Q: The target is a bacterial anti-sigma factor antagonist.

Target sequence: MEVKSFVEEKTLIVAPSGKLDTFNAPKFGLELARLLEDKPESCLLDLSGVSFLSSSGLQVLLAGAKTSKKEGIQYRVFGMEEMVKDVFFLSGFDNFIESFETKQEALA

Starting binder sequence: SNLINFMTALKIIKEQKDAIQALSQAKNIDELKEIYNSGQETLSKILKEVQEAGMPQYLINLAKDAMVLVKDAFDFRLEELEREMQ

Predicted starting complex, target first:
Amino acid sequence: MEVKSFVEEKTLIVAPSGKLDTFNAPKFGLELARLLEDKPESCLLDLSGVSFLSSSGLQVLLAGAKTSKKEGIQYRVFGMEEMVKDVFFLSGFDNFIESFETKQEALA
Amino acid sequence: SNLINFMTALKIIKEQKDAIQALSQAKNIDELKEIYNSGQETLSKILKEVQEAGMPQYLINLAKDAMVLVKDAFDFRLEELEREMQ
């Protein structure tokens, strides 16, 4: 699993690729936590490269949201493929995390 | 049977989603605790039934995962409400 990140106009963009499963989710969680320590104004998770989302992956997404809320960081996700989107919305976590279809929508 | 297993999976998913949605809307800590305890009690009962019936491992995992996700949502909302009291 690969994680790409960069800052664009005070927004941290984080783009994991592959499966957010029991094995990879914790590693991604550590990297996300490190990136959020820089306290950007906004963090967008580009989930378009994610092919599988487990309960462990959901836990990491929510942990990022919790950290971001505590630090005053805007936290949004976008680009989920249909299967990943179904898992996310069936989890109920859409009640805690703002999600969007596109990067442009998530930036607005 | 496959039907019973499917219906059990749907029951777990529905309870998880309902609990997490209700947790996100809780207005105070007492209400939050009531929702959490009720959701966990229901999921724990389903988990026990699945285990005692010898149902497939994926259903056991699904119920356990649901309880973890409900706890995470509870922790998130609890922190939100505690901050609002400052």
């Amino acid at each position: 699993m690969e994680v790409k990140s960069f800052v664009e106009e005070k927004t941290l963009i984080v783009a994991p690729s592959g499966k957010l499963d029991t094995f990879n989710a914790p590693k991604f969680g550590l990297e996300l936590a490190r990136l959020l320590e820089d306290k950007p104004e906004s963090c967008l998770l580009d989930l378009s490269g994610v092919s599988f989302l487990s309960s462990s992956g959901l836990q990491v997404l929510l942990a990022g949201a919790k950290t971001s809320k505590k630090e005053g960081i805007q936290y949004r996700v976008f680009g989920m493929e249909e299967m990943v989107k179904d898992v996310f919305f069936l989890s109920g976590f859409d009640n805690f995390i703002e999600s969007f279809e596109t990067k442009q929508e998530a930036l607005a | 049977s496959n039907l019973i297993n499917f219906m059990t999976a749907l029951k777990i998913i529905k309870e998880q989603k309902d609990a997490i949605q209700a947790l996100s809307q809780a207005k105070n800590i007492d209400e939050l605790k009531e929702i959490y305890n009720s959701g966990q009690e229901t999921l724990s009962k389903i988990l026990k039934e699945v285990q005692e019936a010898g149902m497939p491992q994926y259903l056991i995992n699904l119920a356990k995962d649901a309880m973890v996700l409900v706890k995470d949502a509870f922790d998130f909302r609890l922190e939100e409400l505690e901050r609002e009291m400052q």

A: All structures and binding outcomes here are computational predictions, and none comes from an assay.

Q: In the first trial, in what direction, if any, would Q21K move binding?

A: Upward, in the prediction, so it enters the working design. On the binder's first helix, lysine rests against target N95 just as glutamine did. Elsewhere, binder D72 gains a hydrogen bond to target Q59, while binder K17 loses one to the backbone of target F89. This exchange does not clearly explain the gain.

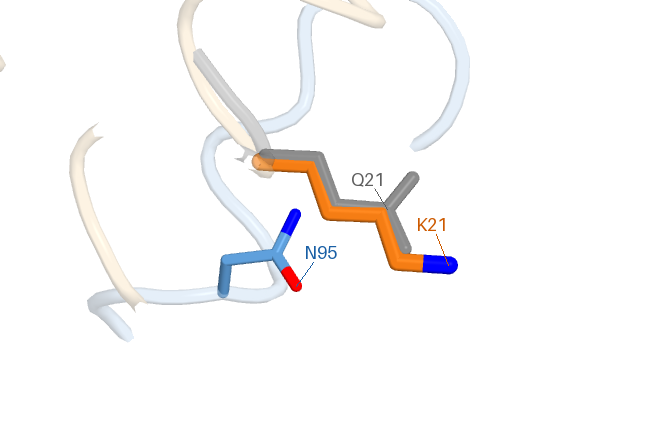
Q21K beside target N95, with the old side chain gray, the new one orange and target residues blue. Only one of the repeated predictions is pictured each time, with dashes for its possible hydrogen bonds; some don't hold up in repeat predictions, and the text doesn't count them.

Q: Rate A73L: helps, hurts, or neutral?

A: It hurts predicted binding badly. Alanine on the binder's third helix sits against target F96, and with leucine no reliable bound arrangement emerges. There is probably too little room for the larger side chain.

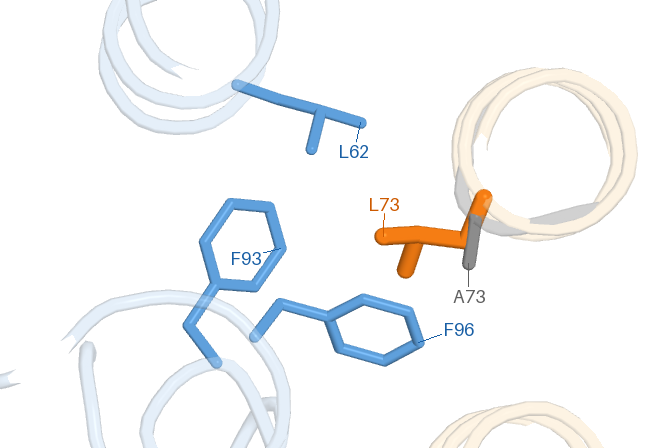
A73L with target L62, F93 and F96.

Q: Is V68S a good or bad idea for binding?

A: Neither, really. Predicted binding holds about steady, and the working design keeps valine. Serine swaps valine's packing against target Q59 for a hydrogen bond to it, and binder L69 now reaches Q59 too. That polar neighbor seems to accept either kind of contact.

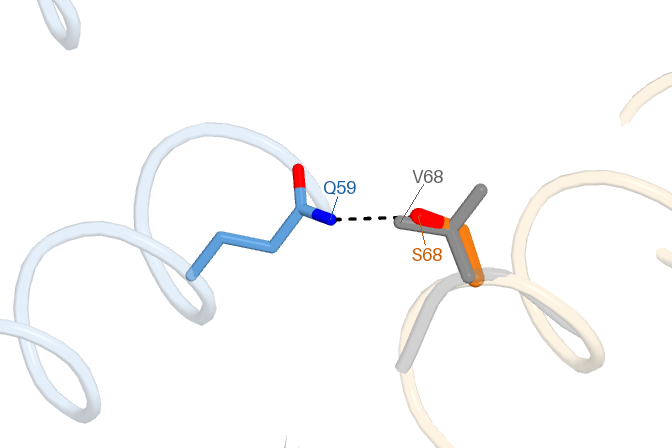
V68S with target Q59.

Q: Which way would I20V/D72A move binding?

A: Upward, by prediction, and both replacements join Q21K in the working design. The smaller valine keeps isoleucine's contacts with target G92, F93 and F96. Alanine gives up aspartate's hydrogen bond to target Q59 and only grazes target L62. Removing a charge beside that leucine may help, or valine may fit better, but neither can be credited alone.

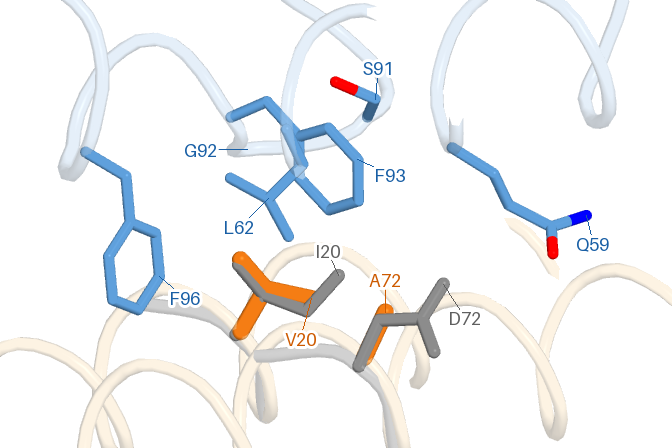
I20V/D72A with target Q59, L62, G92, F93 and F96.

Q: Does K17V/V20A help, hurt, or do neither?

A: It hurts greatly in the model. Valine at 17 still meets target L90, as lysine did, but alanine at 20 retains only target G92 and loses F93 and F96. Leaving those aromatic rings less covered is a plausible cause, though K17V may contribute.

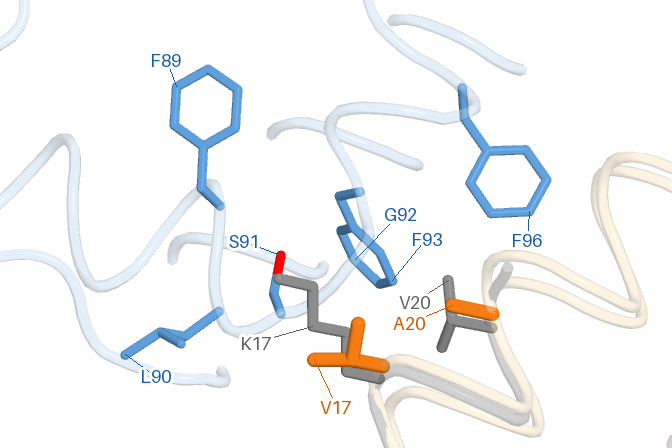
V20A and K17V with target L90, G92, F93 and F96.

Q: A73E: good idea or bad?

A: Bad idea; predicted binding drops sharply. Where alanine nestled against target F96, glutamate leaves the binder without a dependable placement. It presumably brings both excess bulk and a charge into a tight, oily spot.

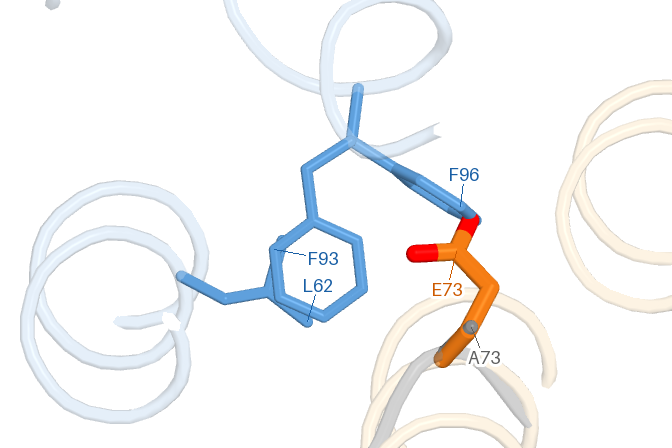
A73E, laid onto the earlier design's pose, with target L62, F93 and F96.

Q: Where would L69I/A72E take binding?

A: Far downward, as computed. Leucine on the binder's third helix touches target S55, L58 and F93, whereas isoleucine, which branches nearer the backbone, keeps only F93. Glutamate at 72 leans on target Q59 instead of brushing L62. Binder Q16 also loses its hydrogen bond to the backbone of target S91. Poorer packing or the restored charge could be responsible.

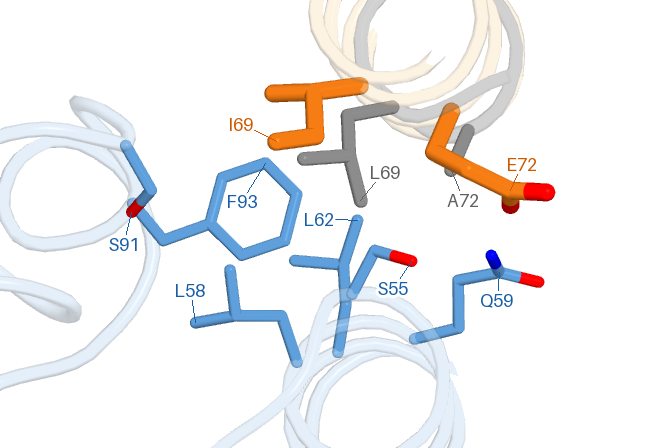
L69I/A72E with target S55, L58, Q59, L62 and F93.

Q: How would you rate K21E/A73R?

A: It hurts predicted binding severely. Lysine lay against target N95 and alanine against target F96, but now the complex cannot be placed with confidence. A bulky arginine at 73 would fit the earlier signs of crowding, although the charge reversal at 21 may matter too.

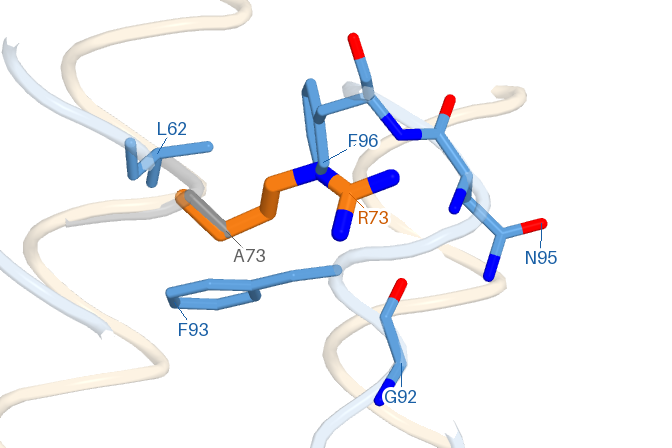
A73R, laid onto the earlier design's pose, with target L62, F93, N95 and F96.

Q: Is Q16F/E80Y a good idea for binding?

A: A bad one; modelled binding falls steeply, and no trustworthy complex emerges. Phenylalanine cannot make glutamine's hydrogen bond to the backbone of target S91, and tyrosine cannot make glutamate's salt bridge with target K69. Either loss, or the added bulk, might be the cause.

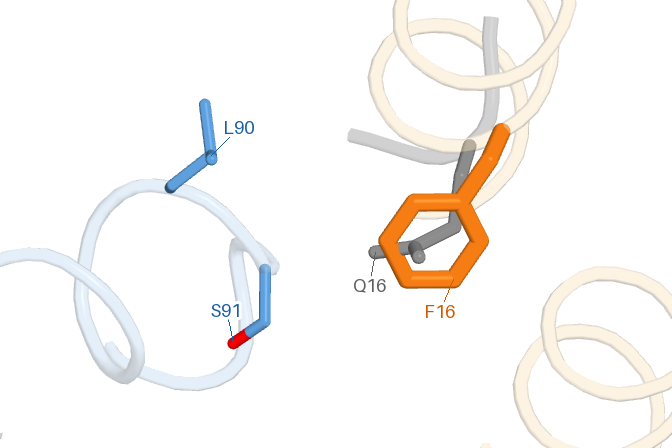
Q16F with target L90 and S91.

Q: In what direction, if any, would F76N move binding?

A: Downward, in the prediction. The ring on the binder's third helix lies across target L62, A65, K66, K69 and F96. Asparagine still touches L62, K66 and F96, and forms hydrogen bonds to K69 and the backbone of L62 and K66. Those bonds apparently cannot make up for a broad nonpolar surface. Binder I13 also loses touch with target L90.

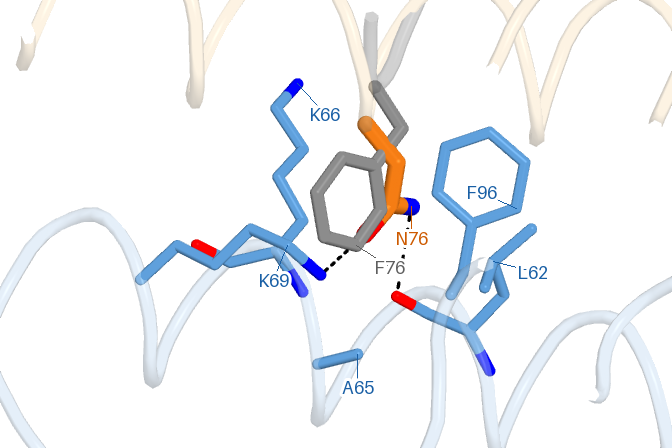
F76N with target L62, A65, K66, K69 and F96.

Q: Rate L32N: helps, hurts, or neutral?

A: Neutral, as modelled, so leucine stays. The position is on the binder's second helix, where neither side chain has lasting contact with the target. Elsewhere, binder S24 picks up target N95 and binder F76 lets go of target K69, with little net effect.

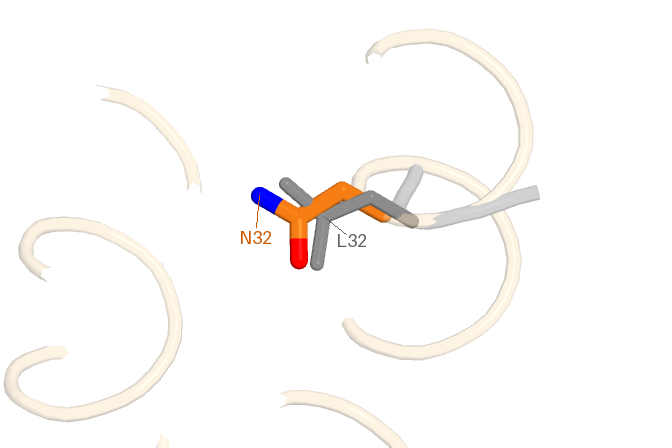
L32N, with no target residue close enough to be drawn.

Q: E79K/R83Y: good idea or bad?

A: Bad idea; predicted binding drops. Lysine at 79 lies against target K66 as glutamate did, and tyrosine at 83 skims target K70 as arginine did. The contacts reveal little, but putting a positive charge in place of a negative one beside a target lysine may be unfavorable.

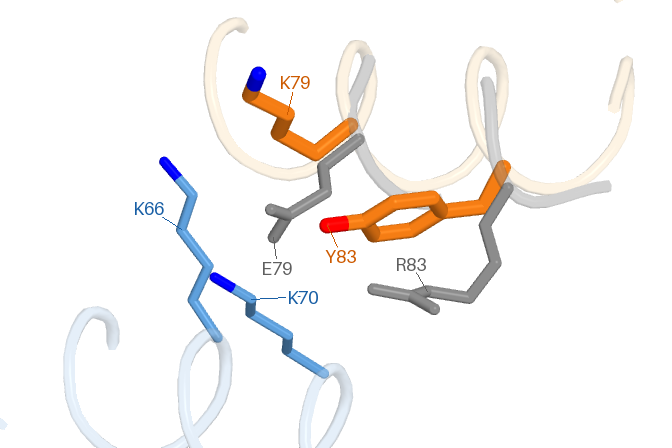
E79K/R83Y with target K66 and K70.

Q: Which way would V20L/A73V send binding?

A: Steeply downward, by prediction. Leucine keeps target G92, F93 and F96, and valine keeps F96. However, binder K21, D65 and V68 lose, respectively, their contact with target N95, hydrogen bond to S55 and packing against Q59. The extra bulk may wedge the binder's helices away, though the two replacements cannot be separated.

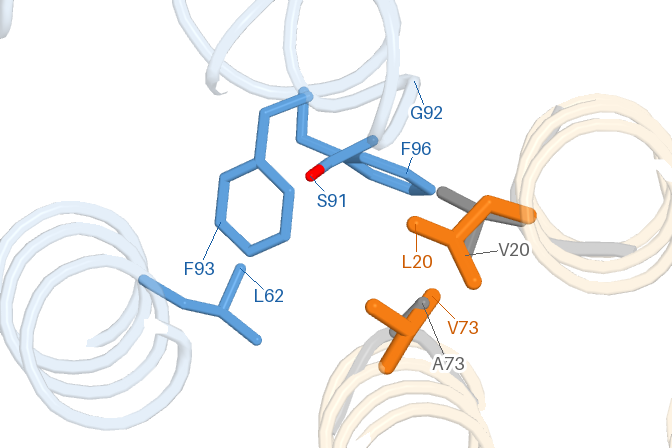
V20L/A73V with target L62, G92, F93 and F96.

Q: Does F76Y/E79K help, hurt, or do neither?

A: It hurts in the model. Tyrosine keeps phenylalanine's contacts apart from target K69, and lysine at 79 again sits against target K66. Both pairs containing E79K lower predicted binding, which is consistent with charge repulsion, but tyrosine's hydroxyl could carry a cost of its own.

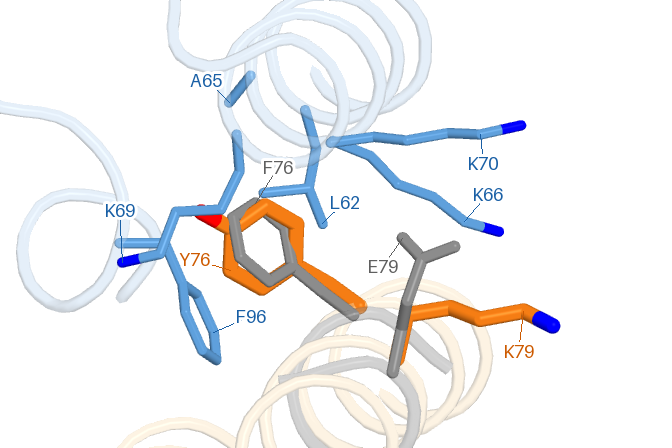
F76Y/E79K with target L62, A65, K66, K69 and F96.

Q: Is S38A a good or bad idea?

A: Neither; computed binding is about the same, and serine stays. This position on the binder's second helix makes no consistent target contact before or after, so the hydroxyl probably has little to offer the interface.

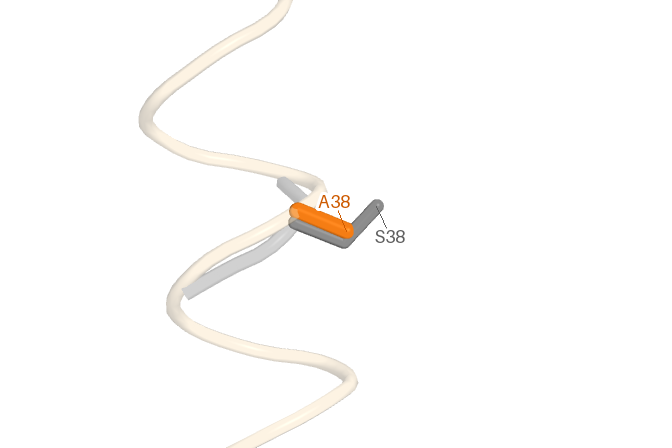
S38A, with no target residue close enough to be drawn.

Q: Where would V20F/A73L move binding?

A: Far downward, as predicted. Phenylalanine keeps target G92 and F93 but trades F96 for S91, while leucine adds target L62 to alanine's contact with F96. Binder I13, Q16 and K21 lose their holds on target L90, S91 and N95, suggesting a displaced first helix. A73L is already very damaging alone, so the share due to V20F is unclear.

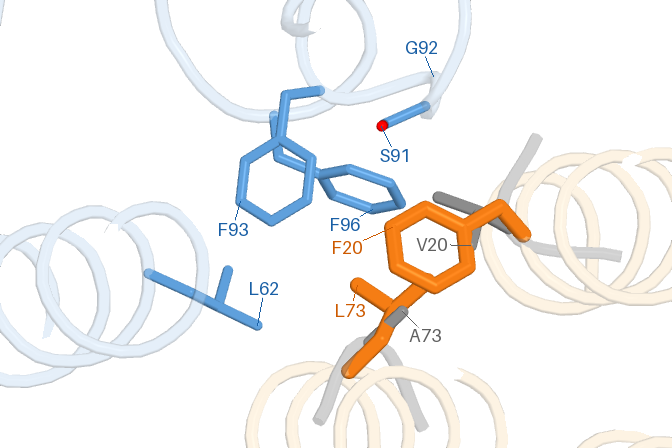
V20F/A73L with target L62, S91, G92, F93 and F96.

Q: How would you rate F76V/R83E?

A: It hurts predicted binding. Valine keeps target L62, K66 and F96 but misses A65 and K69, which the ring reached. Glutamate at 83 only brushes target K69 and K70, where arginine brushed K70. Its charge should suit those lysines, so reduced coverage at 76 seems the likelier cause, though it is not isolated.

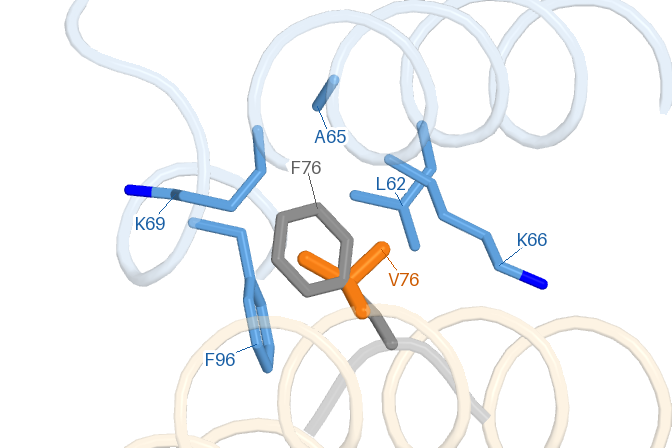
F76V with target L62, A65, K66, K69 and F96.

Q: Which design comes out best overall?

A: The working design with I20V/Q21K/D72A. It is predicted to bind far better than the starting binder, and its interface is modelled with confidence.

Final binder sequence: SNLINFMTALKIIKEQKDAVKALSQAKNIDELKEIYNSGQETLSKILKEVQEAGMPQYLINLAKDAMVLVKAAFDFRLEELEREMQ

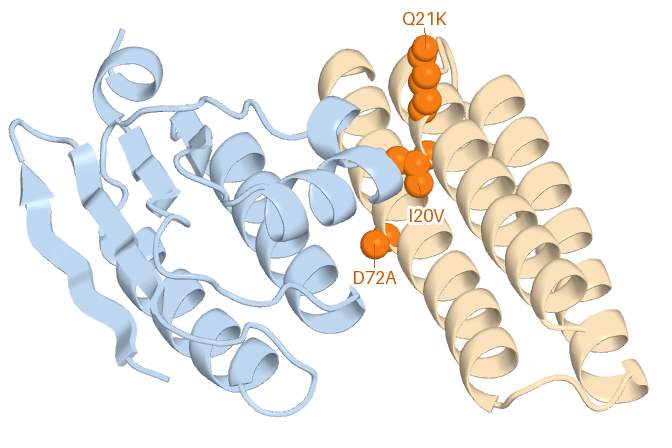
The whole final complex, with the target pale blue, the binder pale orange and side chains that differ from the start as orange spheres.

Q: What does this target want from a binder?

A: The predictions favor closely fitted nonpolar side chains on the binder's first and third helices, covering target L58, L62, F93 and F96. Binder position 73 is best left as alanine, since every variant with something larger there fares far worse. Position 76 favors phenylalanine's broad ring. Valine at 20, leucine at 69 and alanine at 72 also belong to the best combination, although these positions were only changed in pairs.

Around that core, the predictions favor lysine at 21 beside target N95. The best design also keeps binder I13 and K17 against target L90, hydrogen bonds from binder Q16 to the target's S91 backbone and from binder D65 to target S55, and glutamates at 79 and 80 facing target K66 and K69. Binder position 68 tolerates serine, and the replacements at 32 and 38 make little difference.

The predictions argue against bulk or charge at 73 and against a small side chain at 76. Less firmly, they disfavor shrinking or enlarging valine at 20, and placing a positive charge at 79 beside the target's lysines.